Designing a helical minibinder for a Prevotellaceae 4Fe-4S protein

The target is a 4Fe-4S single cluster domain-containing protein from Prevotellaceae, possibly just one domain of it: MTEQVYHILVTRTCDHKCPVCCNKLYDLDKLPAVTPDNLREADTVCLTGGEPLLLGYEQLYTLARRIRTQYPNIKKLYVYTSGQRLKKIQEYSWCDLSKYINGFSVSPKGLSEWVAFAEFAANKILSEISTSRNMSNRLYVFDEQVESWERVKDAYNLHLDSSWDVIGRKWDKTFKTPENEHFVRLPILY

The starting design is a 64-residue minibinder: MSFAERILRFIREVFRKIIRYVAENGDDPDAEELLEIVFDFYQRVMRVAYKIVRFFEKDEDDDN

The predicted pose of the binder on its target:
């Protein structure tokens, strides 16, 4: 049985103005709404959008909890983010959210986002929560961001905990969606 | 902790506070430019600090 992955757009709102915005790459008005049958067949769910962390941690927690409790077949739940809203994340928020998500997939595009990521990753208590929950966090470093990554790594003397996987990426305009990955939206966006 | 390690740690701690302050208070487009300037300055200071550390380590090794 092939693993089924659903990418669910939760909001159009974005706090980053990148030249290659995913909102511009897809006609977001024409994404199909996710159905209960979709979620019943999903093995992995990824919450996407503009910036999902703009929901705020309470709403994101409530959404993640609802998805996992209503659809226990879903083995993994991830949240995609640029990282800006990781700044000043409260310990209780991460403690609550990490009960229902399996990790962040972080892709910083500017120095302020890199600083926010570094503050999150360098925090000992947040790191202990991530490792104690066996989280699977991913840091995507696009080629144009390598210098920024090296600068924050050095300034923060950053040694990532075992929950992090650092992944190099190149922009690929010829990318084709795998057949087992589906792109949908919430019926009512935040 | 060696004197060299204390100096490098101190420099990083000072600059992290500055970086954090700029990042927290720079919600407008100018914050990215300010952060760039701060990181450029940090790197220049660290380059000098590393050269000073290496100079003293070389002198100690050569004198032995």
């Amino acid at each position: 049985m092939t693993e089924q992955v659903y990418h669910i757009l939760v909001t159009r709102t974005c706090d980053h103005k990148c030249p290659v915005c995913c909102n511009k790459l897809y006609d977001l008005d024409k994404l199909p709404a996710v159905t209960p049958d979709n979620l019943r067949e999903a093995d992995t769910v990824c919450l996407t959008g503009g910036e999902p962390l703009l929901l705020g941690y309470e709403q994101l927690y409530t959404l993640a909890r609802r998805i996992r409790t209503q659809y226990p077949n879903i083995k993994k739940l991830y949240v995609y983010t640029s990282g800006q809203r990781l700044k000043k994340i409260q310990e209780y928020s991460w403690c609550d959210l990490s009960k229902y998500i399996n990790g962040f997939s972080v892709s910083p595009k500017g120095l302020s986002e890199w600083v926010a990521f570094a503050e999150f990753a360098a925090n000992k208590i947040l790191s202990e929560i991530s490792t104690s929950r066996n989280m699977s966090n991913r840091l995507y470093v696009f080629d144009e961001q390598v210098e920024s990554w090296e600068r924050v790594k050095d300034a923060y003397n950053l040694h990532l905990d075992s929950s992090w996987d650092v992944i190099g990426r190149k922009w690929d305009k010829t990318f084709k969606t795998p057949e087992n990955e589906h792109f949908v939206r919430l019926p009512i966006l935040y | 902790m060696s004197f060299a390690e204390r100096i490098l740690r101190f420099i990083r701690e000072v600059f992290r506070k500055i970086i954090r302050y700029v990042a927290e208070n720079g919600d407008d487009p100018d914050a990215e430019e300010l952060l760039e300037i701060v990181f450029d300055f940090y790197q220049r200071v660290m380059r000098v600090a590393y050269k000073i550390v290496r100079f003293f380590e070389k002198d100690e090794d050569d004198d032995n």

The site is mostly helical. It includes the target's Gln84 and Lys87, a stretch with Gly110, Leu111, Ser112, Val115 and Glu119, and another with Arg151, Val152, Asp154, Ala155, Tyr156 and Asn157. The binder faces it with two helices.

All structures here are predictions, and every verdict on binding is computed from them, not measured. Each mutant is compared with the parent, meaning the best design so far. Substitutions are always in the binder, and target residues are identified as such.

Problem. What happens when the starting design receives Ile19Leu in helix 1 and Tyr50Arg in helix 2?

Solution. The pair is computed to be favorable, and this mutant becomes the parent. Leu19 rests against target Val115, as isoleucine did. Tyr50 had no lasting contact, whereas the long, positive Arg50 forms a salt bridge with target Asp154. Binder Asp27 also picks up a salt bridge with target Arg85. Better charge pairing is a plausible explanation, though neither substitution is tested alone.

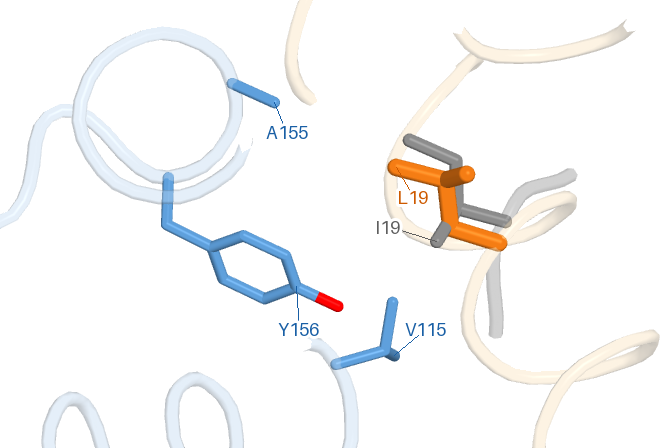
Ile19Leu near target Val115, Ala155 and Tyr156, with the old side chain gray, the new one orange and target residues blue. Throughout, dashed lines are the polar contacts of just the one model drawn; the discussion ignores those that don't recur across predictions.

Problem. How do Glu32Ile and Glu36Asp, both in helix 2, affect the design?

Solution. The predicted effect is strongly negative, so the parent stays. Glu32 lay against target Gly110 and Leu111 and hydrogen bonded to the backbone of Leu111 and Ser112 and to the Ser112 side chain. Isoleucine has no polar tip and keeps none of this. The shorter Asp36 still pairs with target Arg151 but no longer reaches Leu111.

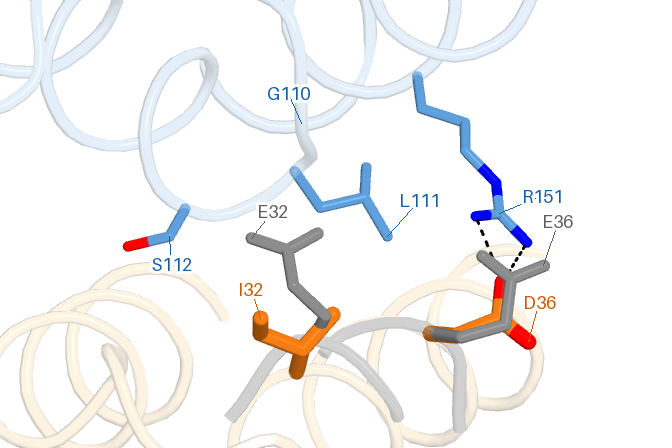
Glu32Ile and Glu36Asp beside target Gly110, Leu111, Ser112 and Arg151.

Problem. What follows from placing Glu36Arg and Phe39Lys in helix 2?

Solution. They are predicted to be very harmful and are dropped. In the parent, Glu36 pairs with target Arg151, and the Phe39 ring nestles among target Leu111, Val115, Arg151 and Val152. The mutant cannot be placed reliably, so its contacts are unknown. Positive charges beside Arg151, one of them in a largely nonpolar patch, are likely a poor match.

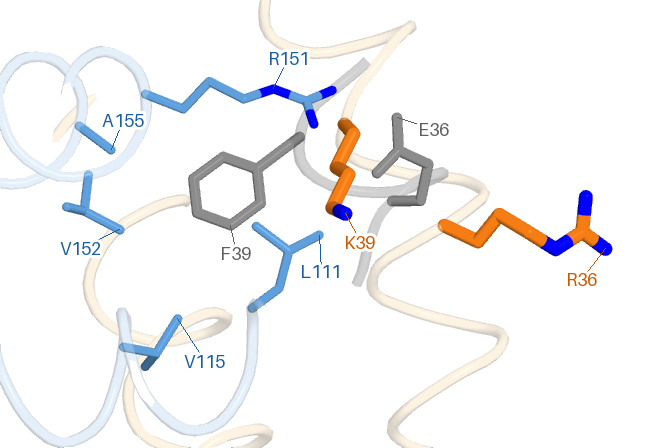
Phe39Lys and Glu36Arg overlaid on the parent's pose, with target Leu111, Val115, Arg151, Val152 and Ala155.

Problem. Consider Glu32Lys, Leu35Ile and Phe39Leu along helix 2. What is the result?

Solution. This mutant is computed to be highly unfavorable and is set aside. Lys32 touches target Ser112 but loses the glutamate's hydrogen bonds, which lysine cannot accept. Ile35 meets target Leu111 and Ser112, as leucine did. Leu39 reaches only Leu111, suggesting that it is too small for the space the ring filled.

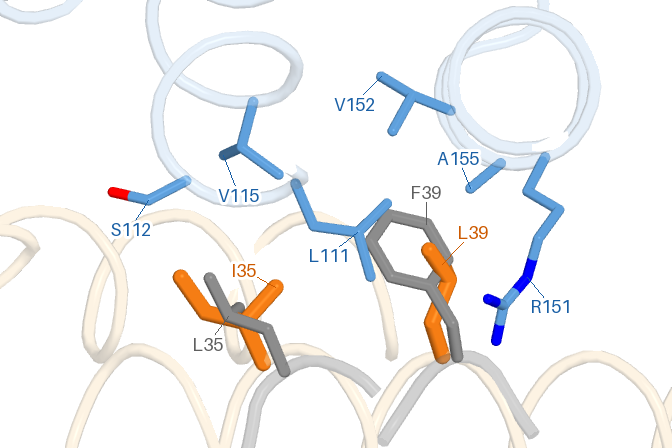
Phe39Leu and Leu35Ile with target Leu111, Ser112, Val115, Arg151, Val152 and Ala155.

Problem. How does the parent respond to Arg20Ser in helix 1, with Leu35Ile and Glu36Met in helix 2?

Solution. The predicted effect is large and negative, and the parent is kept. Arg20 lay along target Glu119 and formed a salt bridge with it, while Ser20 offers only hydrogen bonding. Met36 still touches target Leu111 but has no charge to pair with Arg151. Ile35 keeps leucine's partners, so the lost charge pairs are the likelier cause.

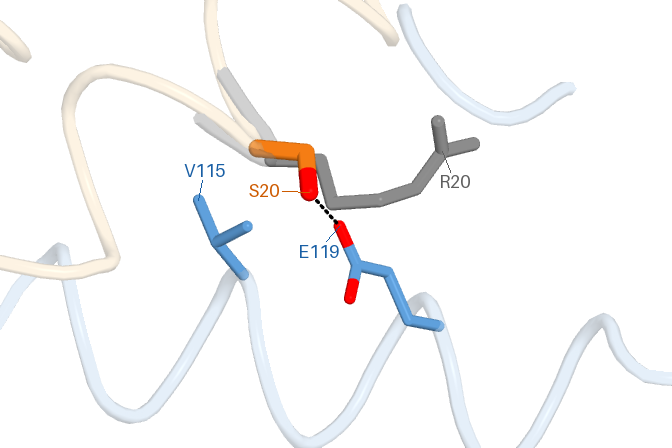
Arg20Ser near target Val115 and Glu119.

Problem. What do Arg9Asn, Arg16Gln and Glu24Asp do together in helix 1?

Solution. They are predicted to be helpful, and all three pass into the new parent. Asn9 grazes target Asn157, where Arg9 had no steady partner. Gln16 keeps arginine's hydrogen bond to the backbone of target Ala155 and its contact with Tyr156, though it no longer presses against Ala155. Position 24 bonds to target Lys87 through its own backbone, as before. The backbone of binder Ala23 gains a bond to target Gln84, while binder Asp27 loses its salt bridge. These small exchanges do not clearly explain the gain.

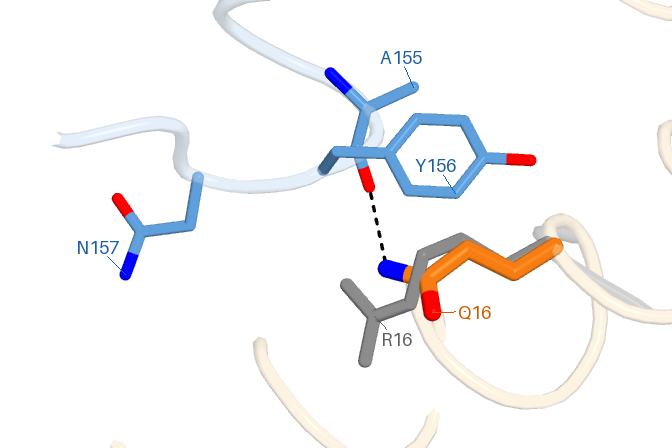
Arg16Gln beside target Ala155, Tyr156 and Asn157.

Problem. What is the effect of Ile7Val in helix 1, with Asp40Thr and Val48Ile in helix 2?

Solution. The set is predicted to be harmless but no improvement, so the parent stands. Positions 7 and 48 have no regular contact with the target before or after. Thr40 replaces the aspartate's salt bridge to target Arg151 with a hydrogen bond. That may suffice because binder Glu36 still supplies a negative charge nearby.

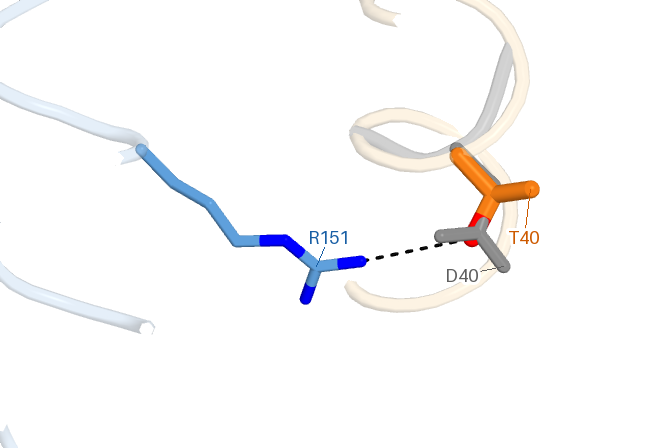
Asp40Thr next to target Arg151.

Problem. Now combine Asp40Thr with Phe10Ala in helix 1 and Asn64Asp at the C-terminus. What happens?

Solution. The predicted effect is neutral, and the parent is unchanged. Neither position 10 nor position 64 engages the target with either side chain. Thr40 again hydrogen bonds to target Arg151, supporting the inference that position 40 need not be charged.

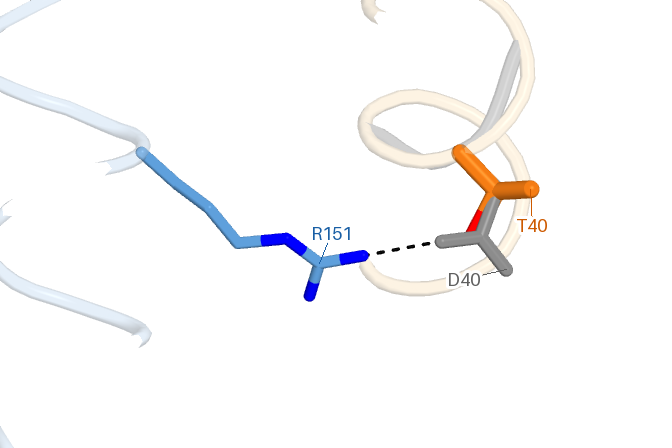
Asp40Thr and target Arg151.

Problem. How does a mutant with Gln16Phe in helix 1 and Leu35Val and Gln43Glu in helix 2 fare?

Solution. It is computed to be very unfavorable and is discarded. No dependable binding arrangement emerges, so only the parent's contacts offer clues. A phenylalanine side chain cannot donate Gln16's hydrogen bond to the target Ala155 backbone, and valine may fall short of target Leu111 and Ser112, which Leu35 covered. Gln43 only brushed target Arg151, and the role of Glu43 is unclear.

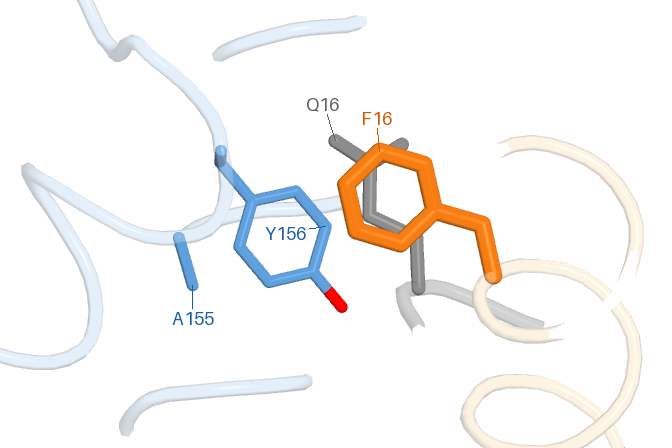
Gln16Phe near target Ala155 and Tyr156.

Problem. What comes of Leu19Gly and Ala23Met in helix 1, plus Tyr42Phe in helix 2?

Solution. The combination is predicted to be severely harmful, leaving the parent in place. Gly19 gives up leucine's contact with target Val115. The bulkier Met23 touches target Ser112 but loses alanine's contacts with Val115 and Gln84. Phe42 lies against target Ala155 and Tyr156, without the hydroxyl that bonded to Asp154. The binder shifts, and its Arg12 also loses hold of Asp154.

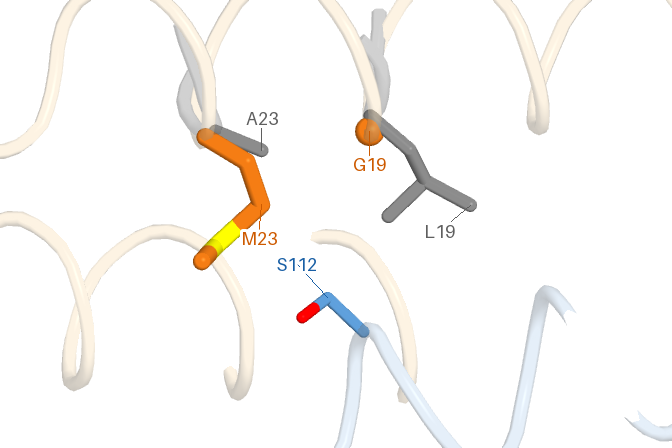
Ala23Met and Leu19Gly with target Ser112, the parent overlaid on the mutant's pose.

Problem. What about Gly26Ala and Pro29Gly, in the loop between the binder's helices?

Solution. They are computed to be neutral, and neither is adopted. Gly26 only skimmed target Gln84 and Ser112, and Ala26 makes no lasting contact. Position 29 has no target partner in either form. The binder's backbone bonds to target Gln84 and Lys87 disappear too, which suggests they contribute little.

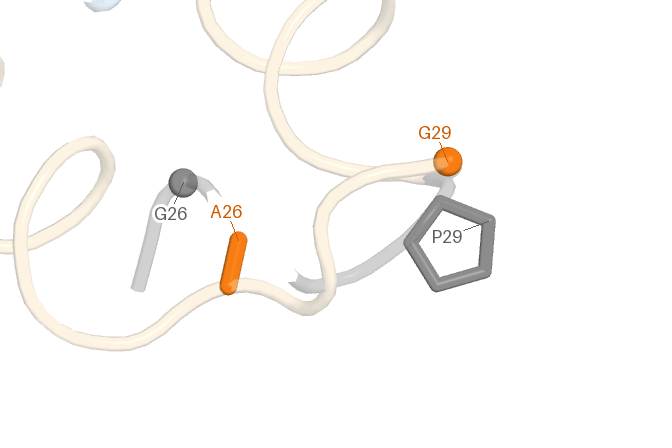
Gly26Ala and Pro29Gly, with the parent overlaid on the mutant's pose and no target residue near enough to draw.

Problem. Helix 2 receives Glu32Gly, Phe39Tyr and Gln43Asn. What is the outcome?

Solution. The predicted effect is sharply negative, so the parent remains. Gly32 loses all the glutamate's contacts with target Gly110, Leu111 and Ser112, and Asn43 loses a faint touch on target Arg151. Tyr39 keeps Arg151 but leaves Leu111, Val115 and Val152. Its hydroxyl may suit that nonpolar patch poorly, although the loss of Glu32 clouds the comparison.

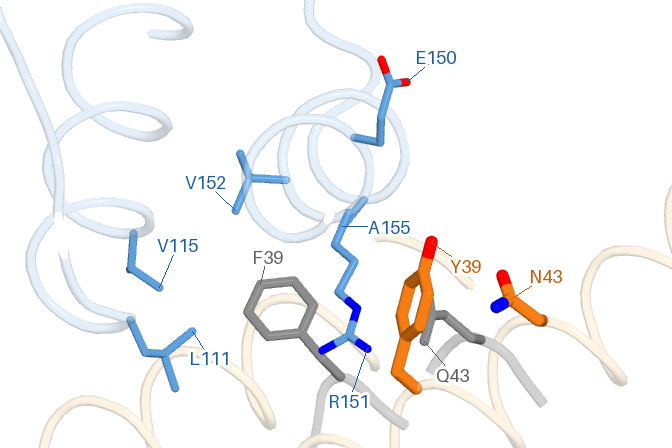
Phe39Tyr and Gln43Asn with target Leu111, Val115, Glu150, Arg151, Val152 and Ala155.

Problem. What do Asp24Tyr in helix 1 and Phe39Trp in helix 2 bring?

Solution. This pair is computed to be strongly unfavorable and is not kept. Tyr24 loses the backbone bond to target Lys87. Of phenylalanine's partners, Trp39 retains only target Arg151. The binder moves, parting its Arg12 salt bridge from target Asp154 and its Leu19 from target Val115. Since the loop mutant lost the Lys87 bond at no apparent cost, an oversized ring at 39 is the likelier explanation.

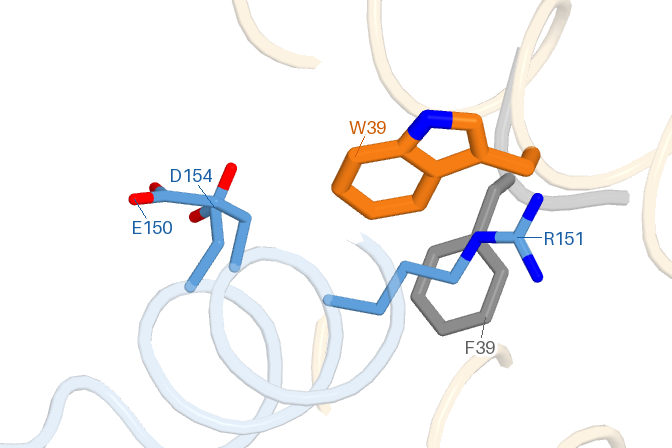
Phe39Trp near target Glu150, Arg151 and Asp154, the parent overlaid on the mutant's pose.

Problem. How does Arg12Gln in helix 1 work out alongside Glu32Tyr and Glu36Asp in helix 2?

Solution. The three are predicted to be very harmful, and the parent is retained. Gln12 keeps the hydrogen bond to the backbone of target Asp154, but loses arginine's salt bridge to that residue and its contact with Ala155 and Asn157. Tyr32 leans on target Ser112 without the glutamate's hydrogen bonds. Asp36 again holds target Arg151 while missing Leu111.

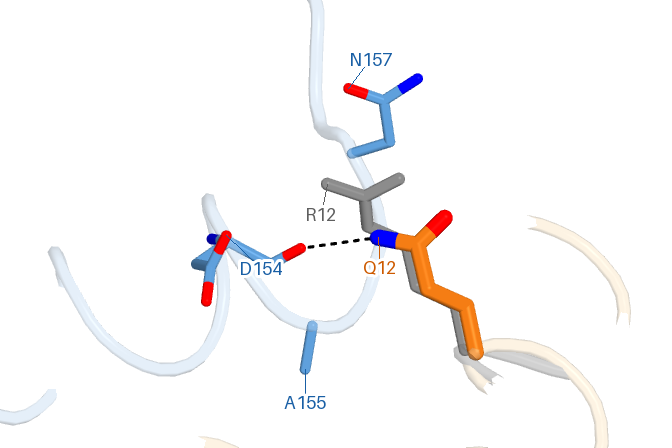
Arg12Gln beside target Asp154, Ala155 and Asn157.

Problem. What results from Ala23Leu in helix 1, with Leu35Phe and Phe39Gly in helix 2?

Solution. A large negative effect is predicted, and the mutant is dropped. Its position on the target is uncertain. Gly39 removes the ring that spanned target Leu111, Val115, Arg151 and Val152. Larger side chains at 23 and 35 may also crowd target Ser112, which both original residues already touched.

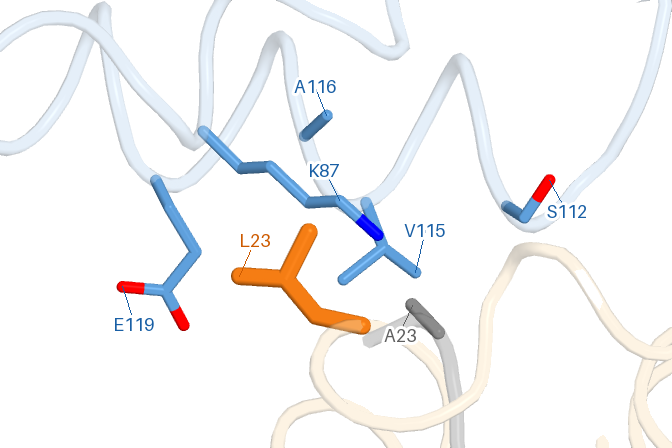
Ala23Leu with target Lys87, Ser112, Val115, Ala116 and Glu119.

Problem. Take Gln16Gly and Ala23Asn in helix 1, and Glu32Leu in helix 2. How does the design change?

Solution. The change is computed to be highly unfavorable, so the parent stays. Gly16 loses the bond to the target Ala155 backbone and only grazes Glu119 and Tyr156; glycine also tends to destabilize helices. Leu32 makes just a glancing contact with target Ser112 in place of the glutamate's network. Asn23 adds hydrogen bonds to Ser112 and still meets target Val115, but these apparently cannot offset the losses.

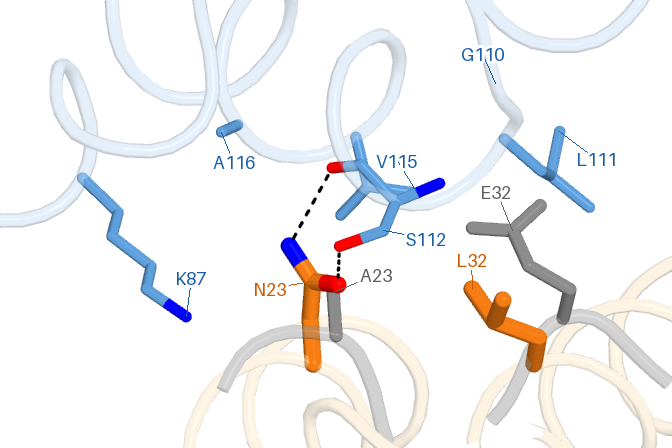
Ala23Asn and Glu32Leu among target Lys87, Gly110, Leu111, Ser112, Val115 and Ala116.

Problem. What happens with Leu35Asp, Glu36Leu and Phe39Leu in helix 2?

Solution. They are predicted to be severely harmful and are rejected. No trustworthy complex is obtained. All three original residues touched target Leu111. Asp35 would put a charge against that nonpolar side chain, Leu36 cannot form a salt bridge with target Arg151, and Leu39 offers less surface than the ring. Any of these could contribute.

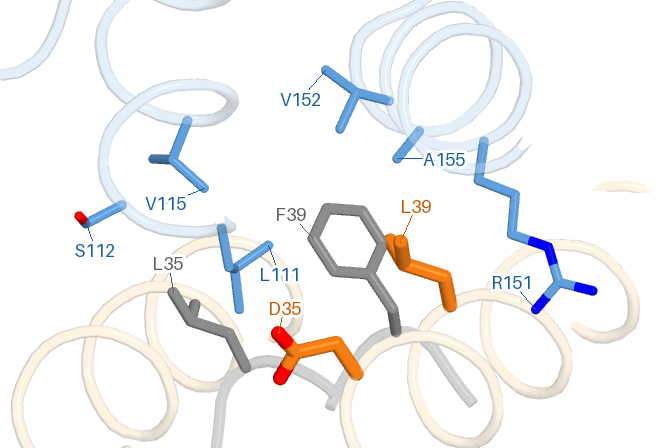
Phe39Leu and Leu35Asp with target Leu111, Ser112, Val115, Arg151, Val152 and Ala155.

Problem. What is the effect of Arg12Val and Arg20Trp in helix 1, with Arg50Val in helix 2?

Solution. The predicted effect is strongly negative, and the parent is kept. In the parent, Arg12 and Arg50 form salt bridges with target Asp154, and Arg20 with target Glu119. The mutant finds no convincing placement, plausibly because its nonpolar replacements leave these acidic residues without partners.

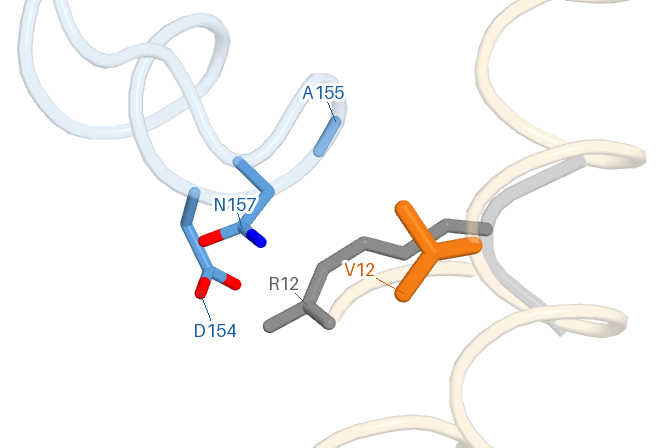
Arg12Val overlaid on the parent's pose, with target Asp154, Ala155 and Asn157.

The best design overall carries Arg9Asn, Arg16Gln, Ile19Leu, Glu24Asp and Tyr50Arg. It is predicted to bind better than the start, with a confidently modelled interface.

Its sequence is: MSFAERILNFIREVFQKILRYVADNGDDPDAEELLEIVFDFYQRVMRVARKIVRFFEKDEDDDN

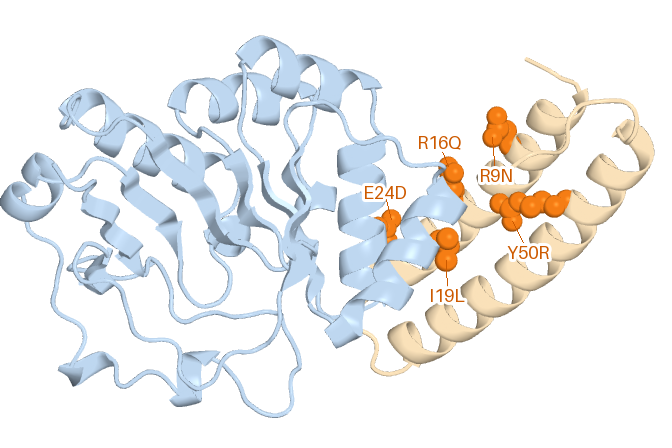
The whole final complex, with the target pale blue, the binder pale orange and side chains that differ from the start as orange spheres.

What does this target want from a binder? Every mutant combines substitutions, so advice on single positions is inferred. The predictions favor a nonpolar center: phenylalanine at 39 against target Leu111, Val115, Arg151 and Val152, leucine at 35 against Leu111 and Ser112, and an aliphatic residue at 19 with a small alanine at 23 against Val115.

Around that center they favor matched polar groups. These are glutamate at 32 for the target's Leu111 and Ser112 backbone, glutamate at 36 for Arg151, arginine at 20 for Glu119, and arginines at 12 and 50 with tyrosine at 42 for Asp154. Position 16 appears to suit a long hydrogen-bond donor, glutamine or arginine, for the target's Ala155 backbone.

Threonine at 40 and the substitutions tried at 7, 10, 26, 29, 48 and 64 appear tolerated. The predictions argue against replacing Glu32, resizing Phe39 or making it polar, enlarging Ala23, putting glycine at the helical contact positions, and removing the charges that face the target's Asp154 and Glu119.